# Shaping an antibody interface against an Immunity protein 30 domain

The target was an Immunity protein 30 domain-containing protein from *Capnocytophaga*.

Target sequence: MIEKDYLKRQIDLFFEELTALLSKKPAKEEQLKYLDYLAEKYTPHTLTYFINTPTETILLAYKNSEDTLEIISELLFFFDDKTTLQKTADIIKYLNRSSKEYSFRRNTHLQELIHKLQ

Starting antibody Fv, with heavy (HC) and light (LC) chains each numbered sequentially: VH: EVQLVESGGGLVKPGGSLRLSCAASGFNILNYLIHWVRQTPEKRLEWVATIFALMNNIYFPDSVKGRFTISRDNAKNSLYLQMNSLRAEDTAVYYCARDSLVTPGLLRVYEDVWGQGTTVTVSS VL: DIVMTQTPLSLSVTPGQPASISCKSSQRLLSSYGSLGLNWYLQKPGQSPQLLIYYISNRFSGVPDRFSGSGSGTDFTLKISRVEAEDVGVYYCMQMSSSSMTFGGGTKVEIK

Here is the predicted structure of the unmutated complex.
């Protein structure tokens, strides 16, 4: 078992796939299909589940899996309705309080979400 | 007009303290990610701090962590970098800059805004 | 911390000729969650740094199309297809990871 040389975190693999998707600049419908695929690959649930599940339920379910919360916030970031924008912002705010490490990306996304909600 | 102006630089002895100001006009400084970046006499650029004041999210690299803090004055649309226990290696021109970087694919690109800089010299 | 190494340290270019600046990182960029990629800044004489290129290859607003960025992994390049007098200054690459921001040492571009 070769752990250190081949070990990648699931969130890094997710980010590689997300970045590859975005670099292709797909049409909105195709992008949505890929985001749903990523939700099912990297989380226990569909994208629709996270959209429709109360934020507090999501936070309680994944309070000990911050990488999963990061992935959920990344997937939901691509939606523009106010309910989903607020959910994404609340997950990021939770991560900022609970994580020991700062994230430039997470806070850049929060800045954008706050401006959209205003 | 969107603008950032630094002030408060000066000459200080090793172990001393100094407070720099970053004042914004044309936008609310609390609503944006602001970076402090310094330029050494050798022209190297070094990151010093990042703050998202609205969310009270403040971060420093290890080289200054514990010695530098940030505060704000909402009425003056300003952030302050308090620098304590200063060392010769802290000698630099200090810039504040509004974050303009985006993640791929979807984000708004903010105008790149840097101040003109304020000079800090730490010398006996 | 991720170390950024720029080459060359200085570059003297005949007007109208191309220029190329290399930036190498001590670890792969973009393969770690939270990376904001590799960016390029220009500091003209007497001025503050200004953003040219963000996320490897995207020109910032108002940046002429003679500037282009490329690269992957640890190796990144800024190219100027035809150098003009206004392009004089010091060029910096910068990486922004989840918890750090580090700059290359700079490349001074002059007209000869």
């Amino acid at each position: 078992m070769i752990e250190k040389d081949y070990l990648k975190r699931q969130i890094d693999l997710f980010f590689e796939e997300l970045t590859a998707l975005l670099s292709k600049k797909p049409a909105k419908e195709e992008q949505l299909k890929y985001l749903d695929y990523l939700a099912e690959k990297y989380t226990p649930h569909t994208l629709t589940y996270f959209i429709n599940t109360p934020t507090e339920t999501i936070l309680l379910a994944y309070k000990n899996s911050e990488d999963t919360l990061e992935i959920i916030s990344e997937l939901l970031f691509f939606f523009d309705d106010k309910t989903t924008l607020q959910k994404t912002a609340d997950i990021i705010k939770y991560l900022n309080r609970s994580s020991k490490e700062y994230s430039f990306r997470r806070n850049t996304h929060l800045q954008e979400l706050i401006h959209k909600l205003q | 007009e969107v603008q950032l102006v630094e002030s408060g630089g000066g000459l200080v002895k090793p172990g001393g303290s100094l407070r720099l100001s970053c004042a914004a006009s044309g936008f609310n400084i609390l609503n944006y990610l602001i970076h402090w970046v310094r330029q050494t006499p050798e022209k190297r650029l070094e990151w010093v701090a990042t703050i998202f004041a609205l969310m009270n999210n403040i971060y420093f690299p290890d080289s200054v962590k514990g010695r530098f803090t940030i505060s704000r004055d909402n009425a003056k649309n300003s952030l302050y970098l308090q620098m304590n226990s200063l060392r010769a290696e802290d000698t630099a021109v200090y810039y504040c800059a509004r974050d303009s970087l985006v993640t791929p694919g979807l984000l708004r690109v903010y105008e790149d805004v840097w101040g003109q800089g304020t000079t800090v010299t730490v010398s006996s | 911390d991720i170390v950024m190494t720029q080459t060359p340290l200085s570059l003297s270019v005949t007007p109208g000729q191309p220029a190329s600046i290399s930036c190498k990182s001590s670890q792969r960029l973009l393969s770690s969650y939270g990376s904001l990629g590799l960016n390029w800044y220009l500091q003209k004489p007497g001025q503050s740094p200004q953003l040219l290129i963000y996320y490897i290859s995207n020109r910032f607003s108002g940046v002429p199309d003679r500037f282009s960025g490329s690269g992957s992994g640890t190796d990144f390049t800024l190219k100027i297809s035809r150098v003009e007098a206004e392009d004089v200054g010091v060029y910096y690459c910068m990486q922004m990871s989840s918890s750090s921001m580090t700059f290359g040492g700079g490349t001074k571009v002059e007209i000869k």

Every structure and outcome here came from a computational prediction of the interface, and none was measured in a laboratory.

## The CDR-H1, CDR-H3 and light-chain loops

Round 1 combined HC L33N + HC Y110E + LC Y33I. HC L33 had rested on target N107, T108 and Q111, and HC Y110 had hydrogen-bonded to target E112. LC Y33 had lain against target I11, F15 and R105 while hydrogen-bonding to E70 and E74. The swaps were predicted to destabilize the complex severely, and no reliable binding pose emerged. Losing two aromatic rings and placing an acid near target E112 were plausible causes, though no single swap could be blamed.

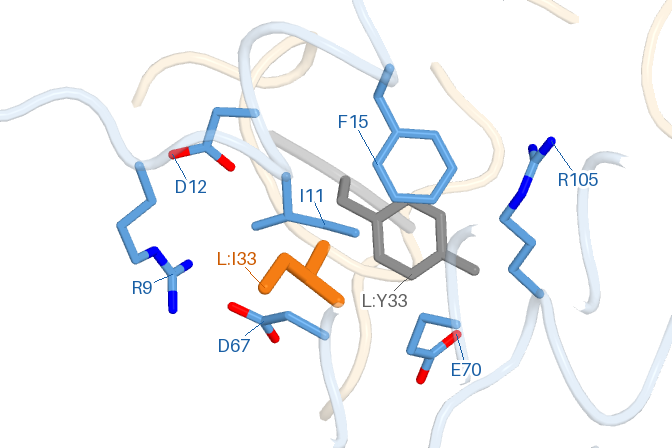
LC Y33I, with the old side chain in gray, the new one in orange and target residues, including I11, F15, E70 and R105, in blue. Here and below, any dashes link polar atoms that lie close in one sampled model; the discussion ignores those that don't recur across predictions.

Round 2 tried HC L106A + LC S31Y. The leucine had touched target F78, while the serine had only grazed target D12 and E16. The pair was predicted to destabilize the complex. The antibody could not be placed confidently, leaving it unclear whether the shortened leucine or the added ring mattered more.

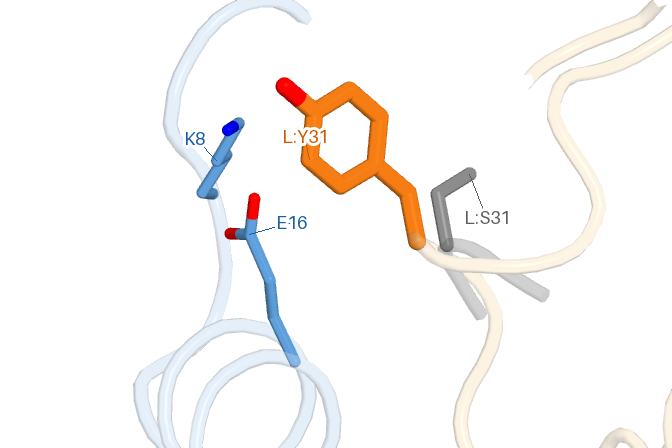
LC S31Y beside target K8 and E16.

In round 3, HC L107R + LC S35D replaced a leucine lying on target F77 and E112 and a serine at the fringe of target F15 and R105. Strong destabilization was predicted, again without a trustworthy pose. New charges may have been hard to accommodate beside the target's phenylalanines.

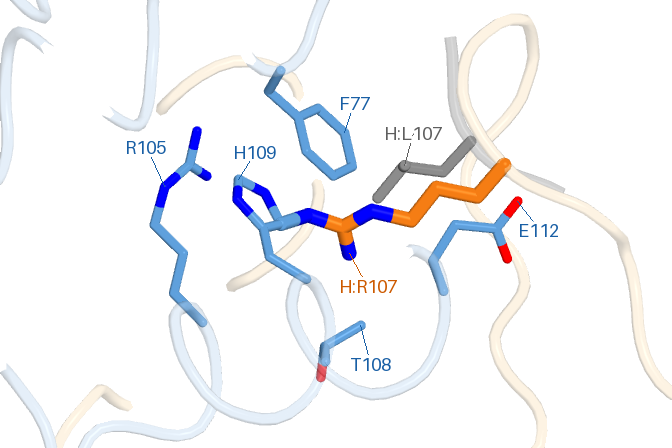
HC L107R with target F77, R105, H109 and E112.

Round 4 made one swap, HC D99Q, at an aspartate that had scarcely reached target T108 and Q111. It was predicted to stabilize the complex, and the variant replaced the starting design as the template for further swaps. HC Q99 hydrogen-bonded to target T108 and made a backbone hydrogen bond with Q111, while HC L101 settled against target E112. The longer, neutral amide probably reached a partner that the aspartate could not, without the cost of burying a charge.

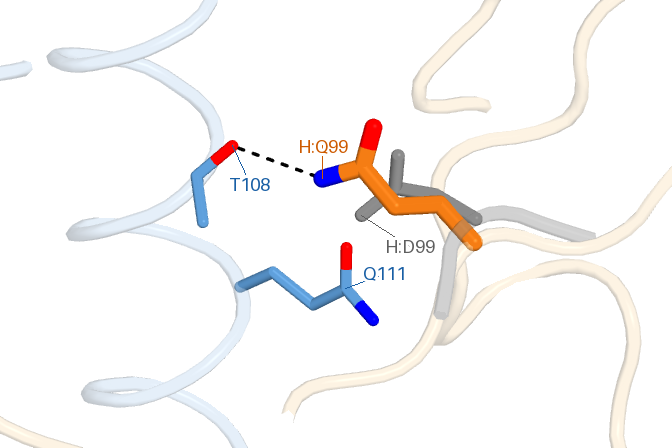
HC D99Q beside target T108 and Q111.

Round 5 introduced LC G34E + LC S98E. The glycine had brushed target R105, and the serine had shared a backbone-to-backbone hydrogen bond with target F104. The prediction was a large destabilization. That bond survived, and LC E34 formed a salt bridge with target R9, but LC E34 also approached target D12, and LC E98 approached target E101. Repulsion between acids may have outweighed the new bridge.

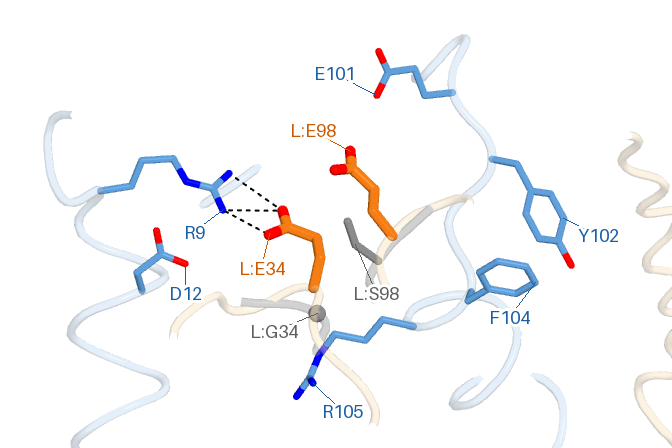
LC G34E + LC S98E among target R9, D12, E101 and F104.

Round 6 tested HC T103V, at a position with no consistent target contact. Predicted stability was essentially unchanged, so the template stayed. The valine packed against target R105 and H109, and HC Y110 gained hydrogen bonds to target E112 and H115. However, HC L101 and HC L107 left target E112 and R105, respectively, suggesting that the loop had merely traded contacts.

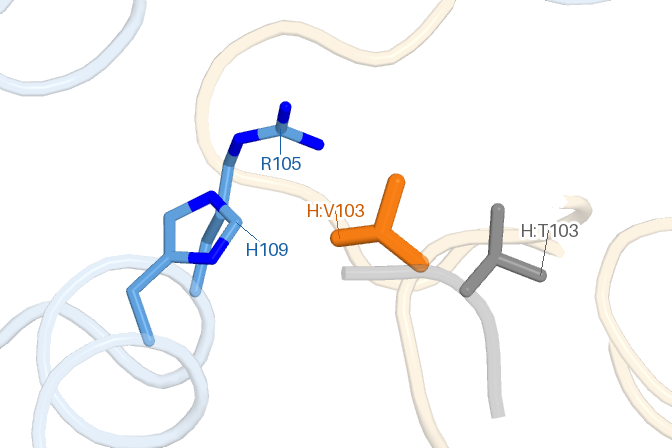
HC T103V near target R105 and H109, with the old binder laid onto the new pose.

## Target F104 and the surrounding helices

Round 7 brought together HC L33F + HC P104G + LC S99N. HC L33 had packed against target N107 and T108, HC P104 had met target E112, and LC S99 had skimmed target Y102 and F104. These swaps were predicted to destabilize the complex greatly, and no dependable pose was found. The phenylalanine might have crowded the target helix, or the glycine might have loosened CDR-H3.

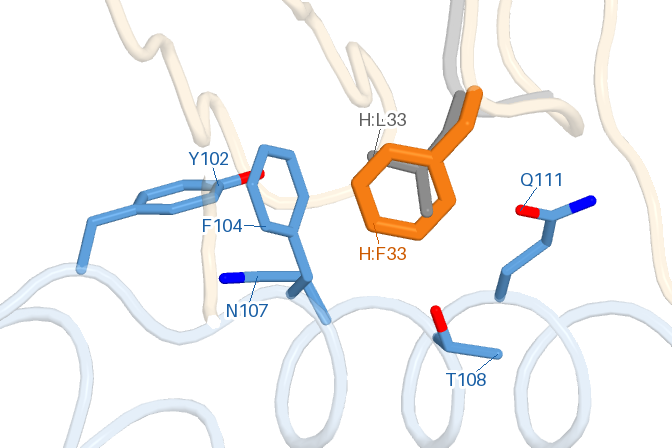
HC L33F near target N107, T108 and Q111, with the variant laid onto the earlier design's pose.

Round 8 tried HC L54E + HC L107W + LC S98E. In the template, HC L54 touched target I114, HC L107 touched target R105, T108 and H109, and LC S98 bonded to the backbone of target F104. The combination was predicted to destabilize the complex. HC E54 still met target I114, the tryptophan lay on target F77, H109 and E112, and LC E98 added a hydrogen bond to target S103. An acid against isoleucine, or the loss of contact between HC L33 and target T108, may have outweighed those gains.

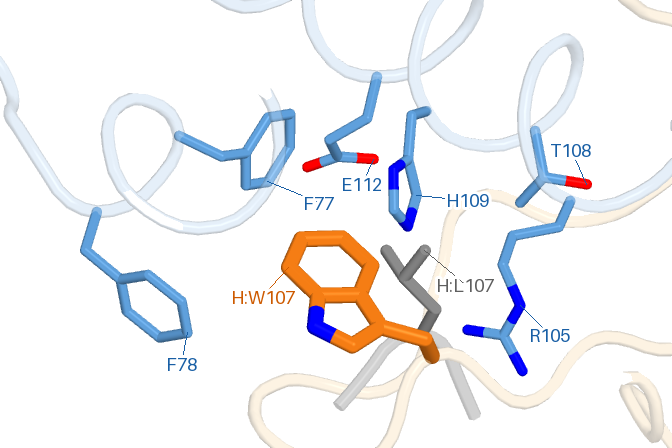
HC L107W among target F77, F78, H109 and E112.

In round 9, LC L36G removed a side chain that had rested on target F104 and R105. Destabilization was predicted. The glycine made no lasting contact, and although HC L101 picked up target Q111 and H115, this apparently could not replace the leucine's nonpolar cover over target F104.

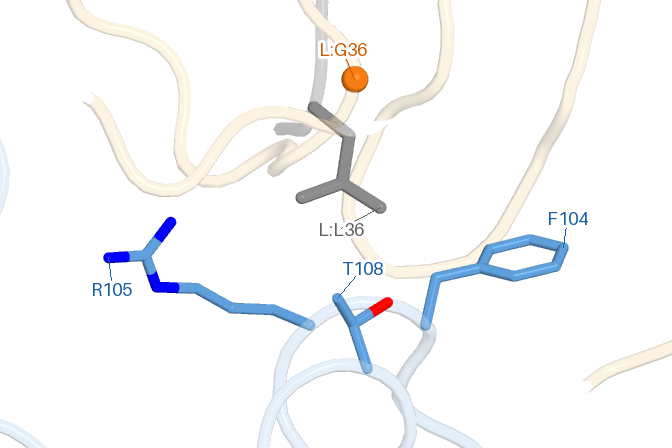
LC L36G beside target F104, R105 and T108.

Round 10 examined LC S100I, at a serine on the very edge of target F104. The swap was predicted to leave stability about the same and was not kept. Isoleucine made equally faint contact, suggesting that extra nonpolar bulk here was poorly placed to reach the ring.

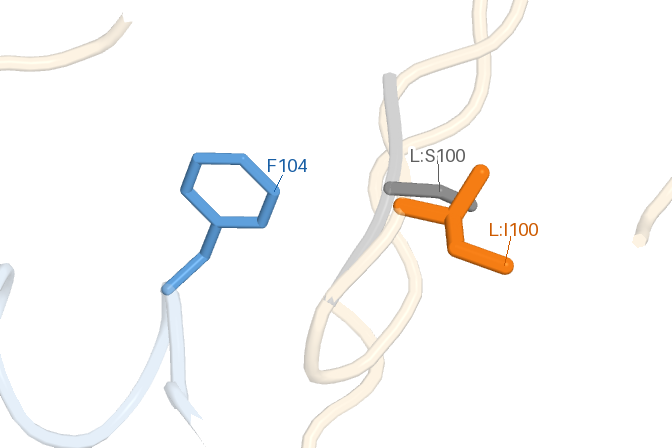
LC S100I beside target F104.

Round 11 combined HC N31L + HC L106Y + LC G34Y. HC N31 had lightly touched target Q111, H115 and Q118, HC L106 had packed against target L22, and LC G34 had grazed target R105. No appreciable change in stability was predicted, and the template stood. HC L31 made a backbone hydrogen bond to target H115, HC Y106 met target F78, and LC Y34 met target S103. Losses elsewhere, including HC L54 against target I114, may have cancelled these additions.

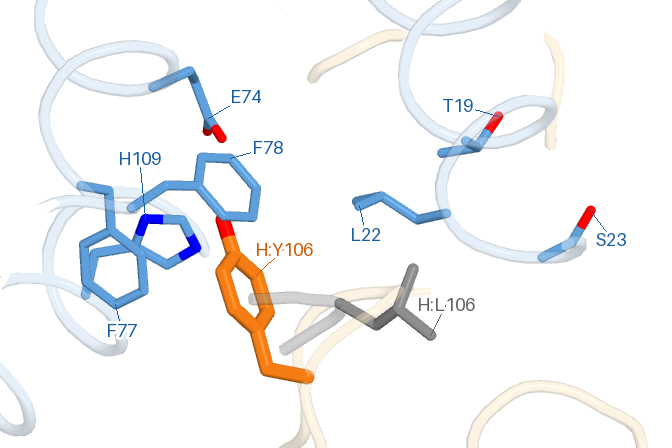
HC L106Y among target L22, F77 and F78.

Round 12 made the swap HC T50P, where threonine had lain against target F104. It was predicted to destabilize the complex. Proline touched target Y102 instead, HC N57 lost its hydrogen bond to target N107, and HC M55 left target K93. Proline restricts the backbone and lacks an amide hydrogen, so it probably disturbed the strand supporting CDR-H2.

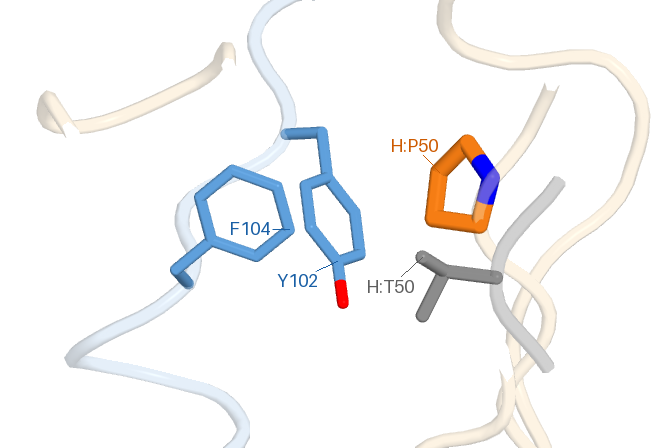
HC T50P with target Y102 and F104.

Round 13 introduced three aromatic rings through HC T50Y + HC L106F + LC S98Y. The old residues had contacted target F104, L22 and the F104 backbone, respectively. The complex was predicted to be sharply destabilized. Each ring found a partner: HC Y50 met target F104 and N107, HC F106 met target F77, and LC Y98 met target S103. Yet the antibody shifted and HC H35 lost target F104, which suggested overcrowding around that residue.

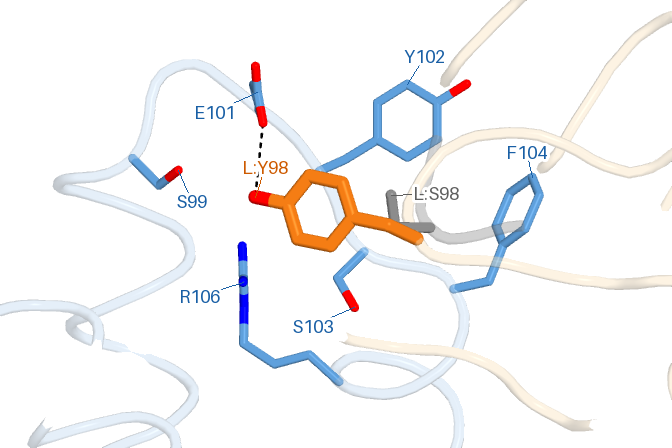
LC S98Y near target Y102, S103 and F104.

Round 14 tested LC S98E alone, at the serine bonded to the backbone of target F104. By itself, this swap was predicted to destabilize the complex. The backbone bond persisted, but the glutamate sat near target E101, and HC L33 lost target T108, as in rounds 5 and 8. Repulsion probably contributed, although it was not evident in round 8. Since the tyrosine-containing variant had also fared poorly, side-chain size may have mattered too.

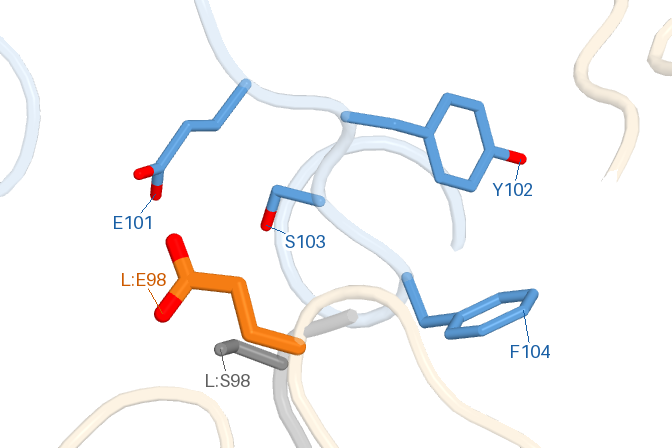
LC S98E near target E101, S103 and F104.

## CDR-H2 and the edges of the interface

Round 15 paired HC F52L + LC M101L. The phenylalanine had packed against target L110 and Q111, while the methionine had only just reached target F104. Together they were predicted to stabilize the complex, and both entered the template. HC L52 kept its partners and added target I114, while LC L101 and HC Y59 closed onto target F104. The branched leucines may have fitted these nonpolar surfaces better, though neither was tested alone. The backbone bond between HC Q99 and target Q111 disappeared, so it seemed dispensable.

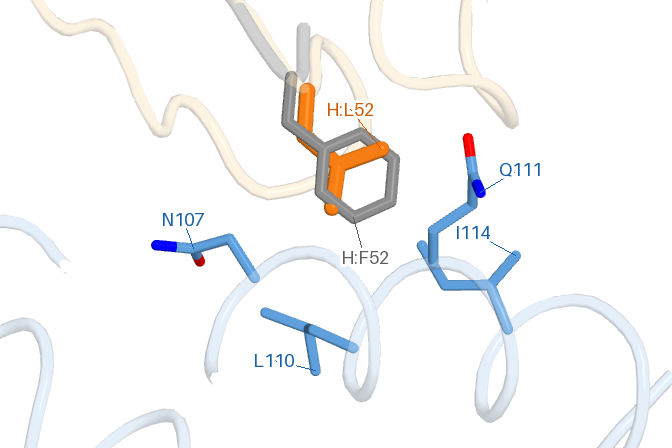
HC F52L with target L110, Q111 and I114.

Round 16 tried HC L107W + LC S31N. The leucine had touched target R105 and H109, and the serine had brushed target D12 and E16. The predicted effect on stability was neutral, and neither swap was retained. Tryptophan lay against target L22, S23 and K25 and hydrogen-bonded to the L22 backbone, while the asparagine found no steady partner. Lost contacts, including HC L33 with target N107, possibly balanced the gain.

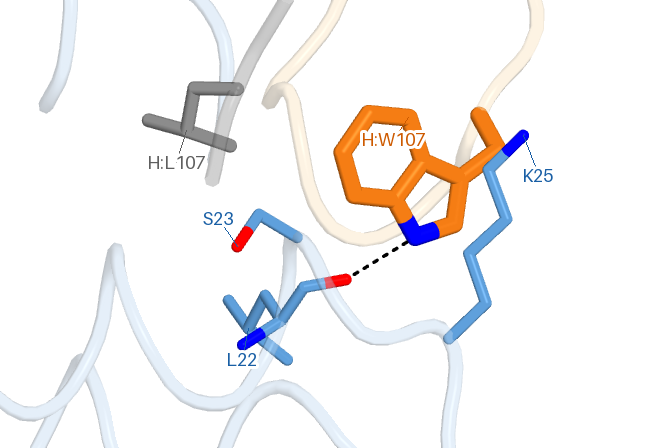
HC L107W near target L22, S23 and K25, with the old binder laid onto the new pose.

Round 17 combined HC N31L + HC M55E + LC S100T. HC N31 had touched target I114 and made a backbone hydrogen bond to H115. HC M55 had lain across target K93, L110 and I114, and LC S100 had grazed target F104. The set was predicted to stabilize the complex and was adopted. HC E55 formed a salt bridge with target K93 while still packing against K93 and L110. HC L31 kept the backbone bond, and LC T100 remained peripheral. The salt bridge was the most visible gain, but its contribution was not separated from those of the other swaps.

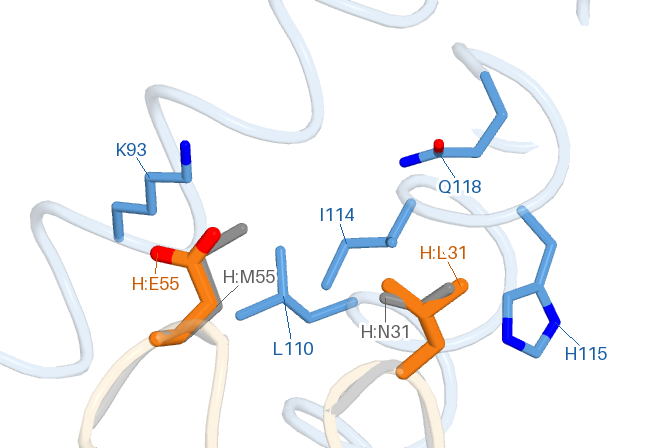
HC M55E + HC N31L with target K93, L110, I114 and H115.

## The whole interface

The round 17 design was the best overall, carrying HC N31L + HC F52L + HC M55E + HC D99Q + LC S100T + LC M101L. Its interface was modelled confidently, and the complex was predicted to be far more stable than the starting one.

Final sequence: VH: EVQLVESGGGLVKPGGSLRLSCAASGFNILLYLIHWVRQTPEKRLEWVATILALENNIYFPDSVKGRFTISRDNAKNSLYLQMNSLRAEDTAVYYCARQSLVTPGLLRVYEDVWGQGTTVTVSS VL: DIVMTQTPLSLSVTPGQPASISCKSSQRLLSSYGSLGLNWYLQKPGQSPQLLIYYISNRFSGVPDRFSGSGSGTDFTLKISRVEAEDVGVYYCMQMSSSTLTFGGGTKVEIK

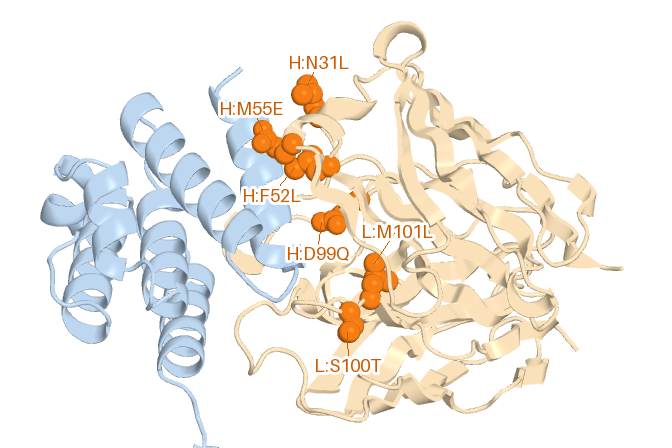
The final complex, with the target in pale blue, the binder in pale orange and side chains that differ from the start as orange spheres.

The predictions favored a snug enclosure for target F104, built from HC H35, W47, T50 and Y59 and LC L36, M96 and L101, with the small LC S98 pairing backbone to backbone. Along the adjoining target helix, they favored leucines at HC 33, 52 and 54, neutral hydrogen-bonding amides at HC 57 and 99, and HC Y110 against target E112 and H115. The preferred design also placed an acid at HC 55 opposite target K93 and kept LC Y33, which combined packing on target I11 and F15 with hydrogen bonds to E70 and E74. Single swaps directly supported HC T50, HC Q99, LC L36 and LC S98, while the other preferences rested on combined swaps or modelled contacts.

The predictions disfavored acids beside target E101 and possibly D12, removal of the LC L36 side chain, proline at HC 50, and combinations that crowded target F104 with new rings. Extra contacts from HC 103, 106 and 107 came with no net predicted gain. Overall, they favored moderately sized nonpolar side chains that fitted the existing pose, and polar groups with a complementary partner within reach.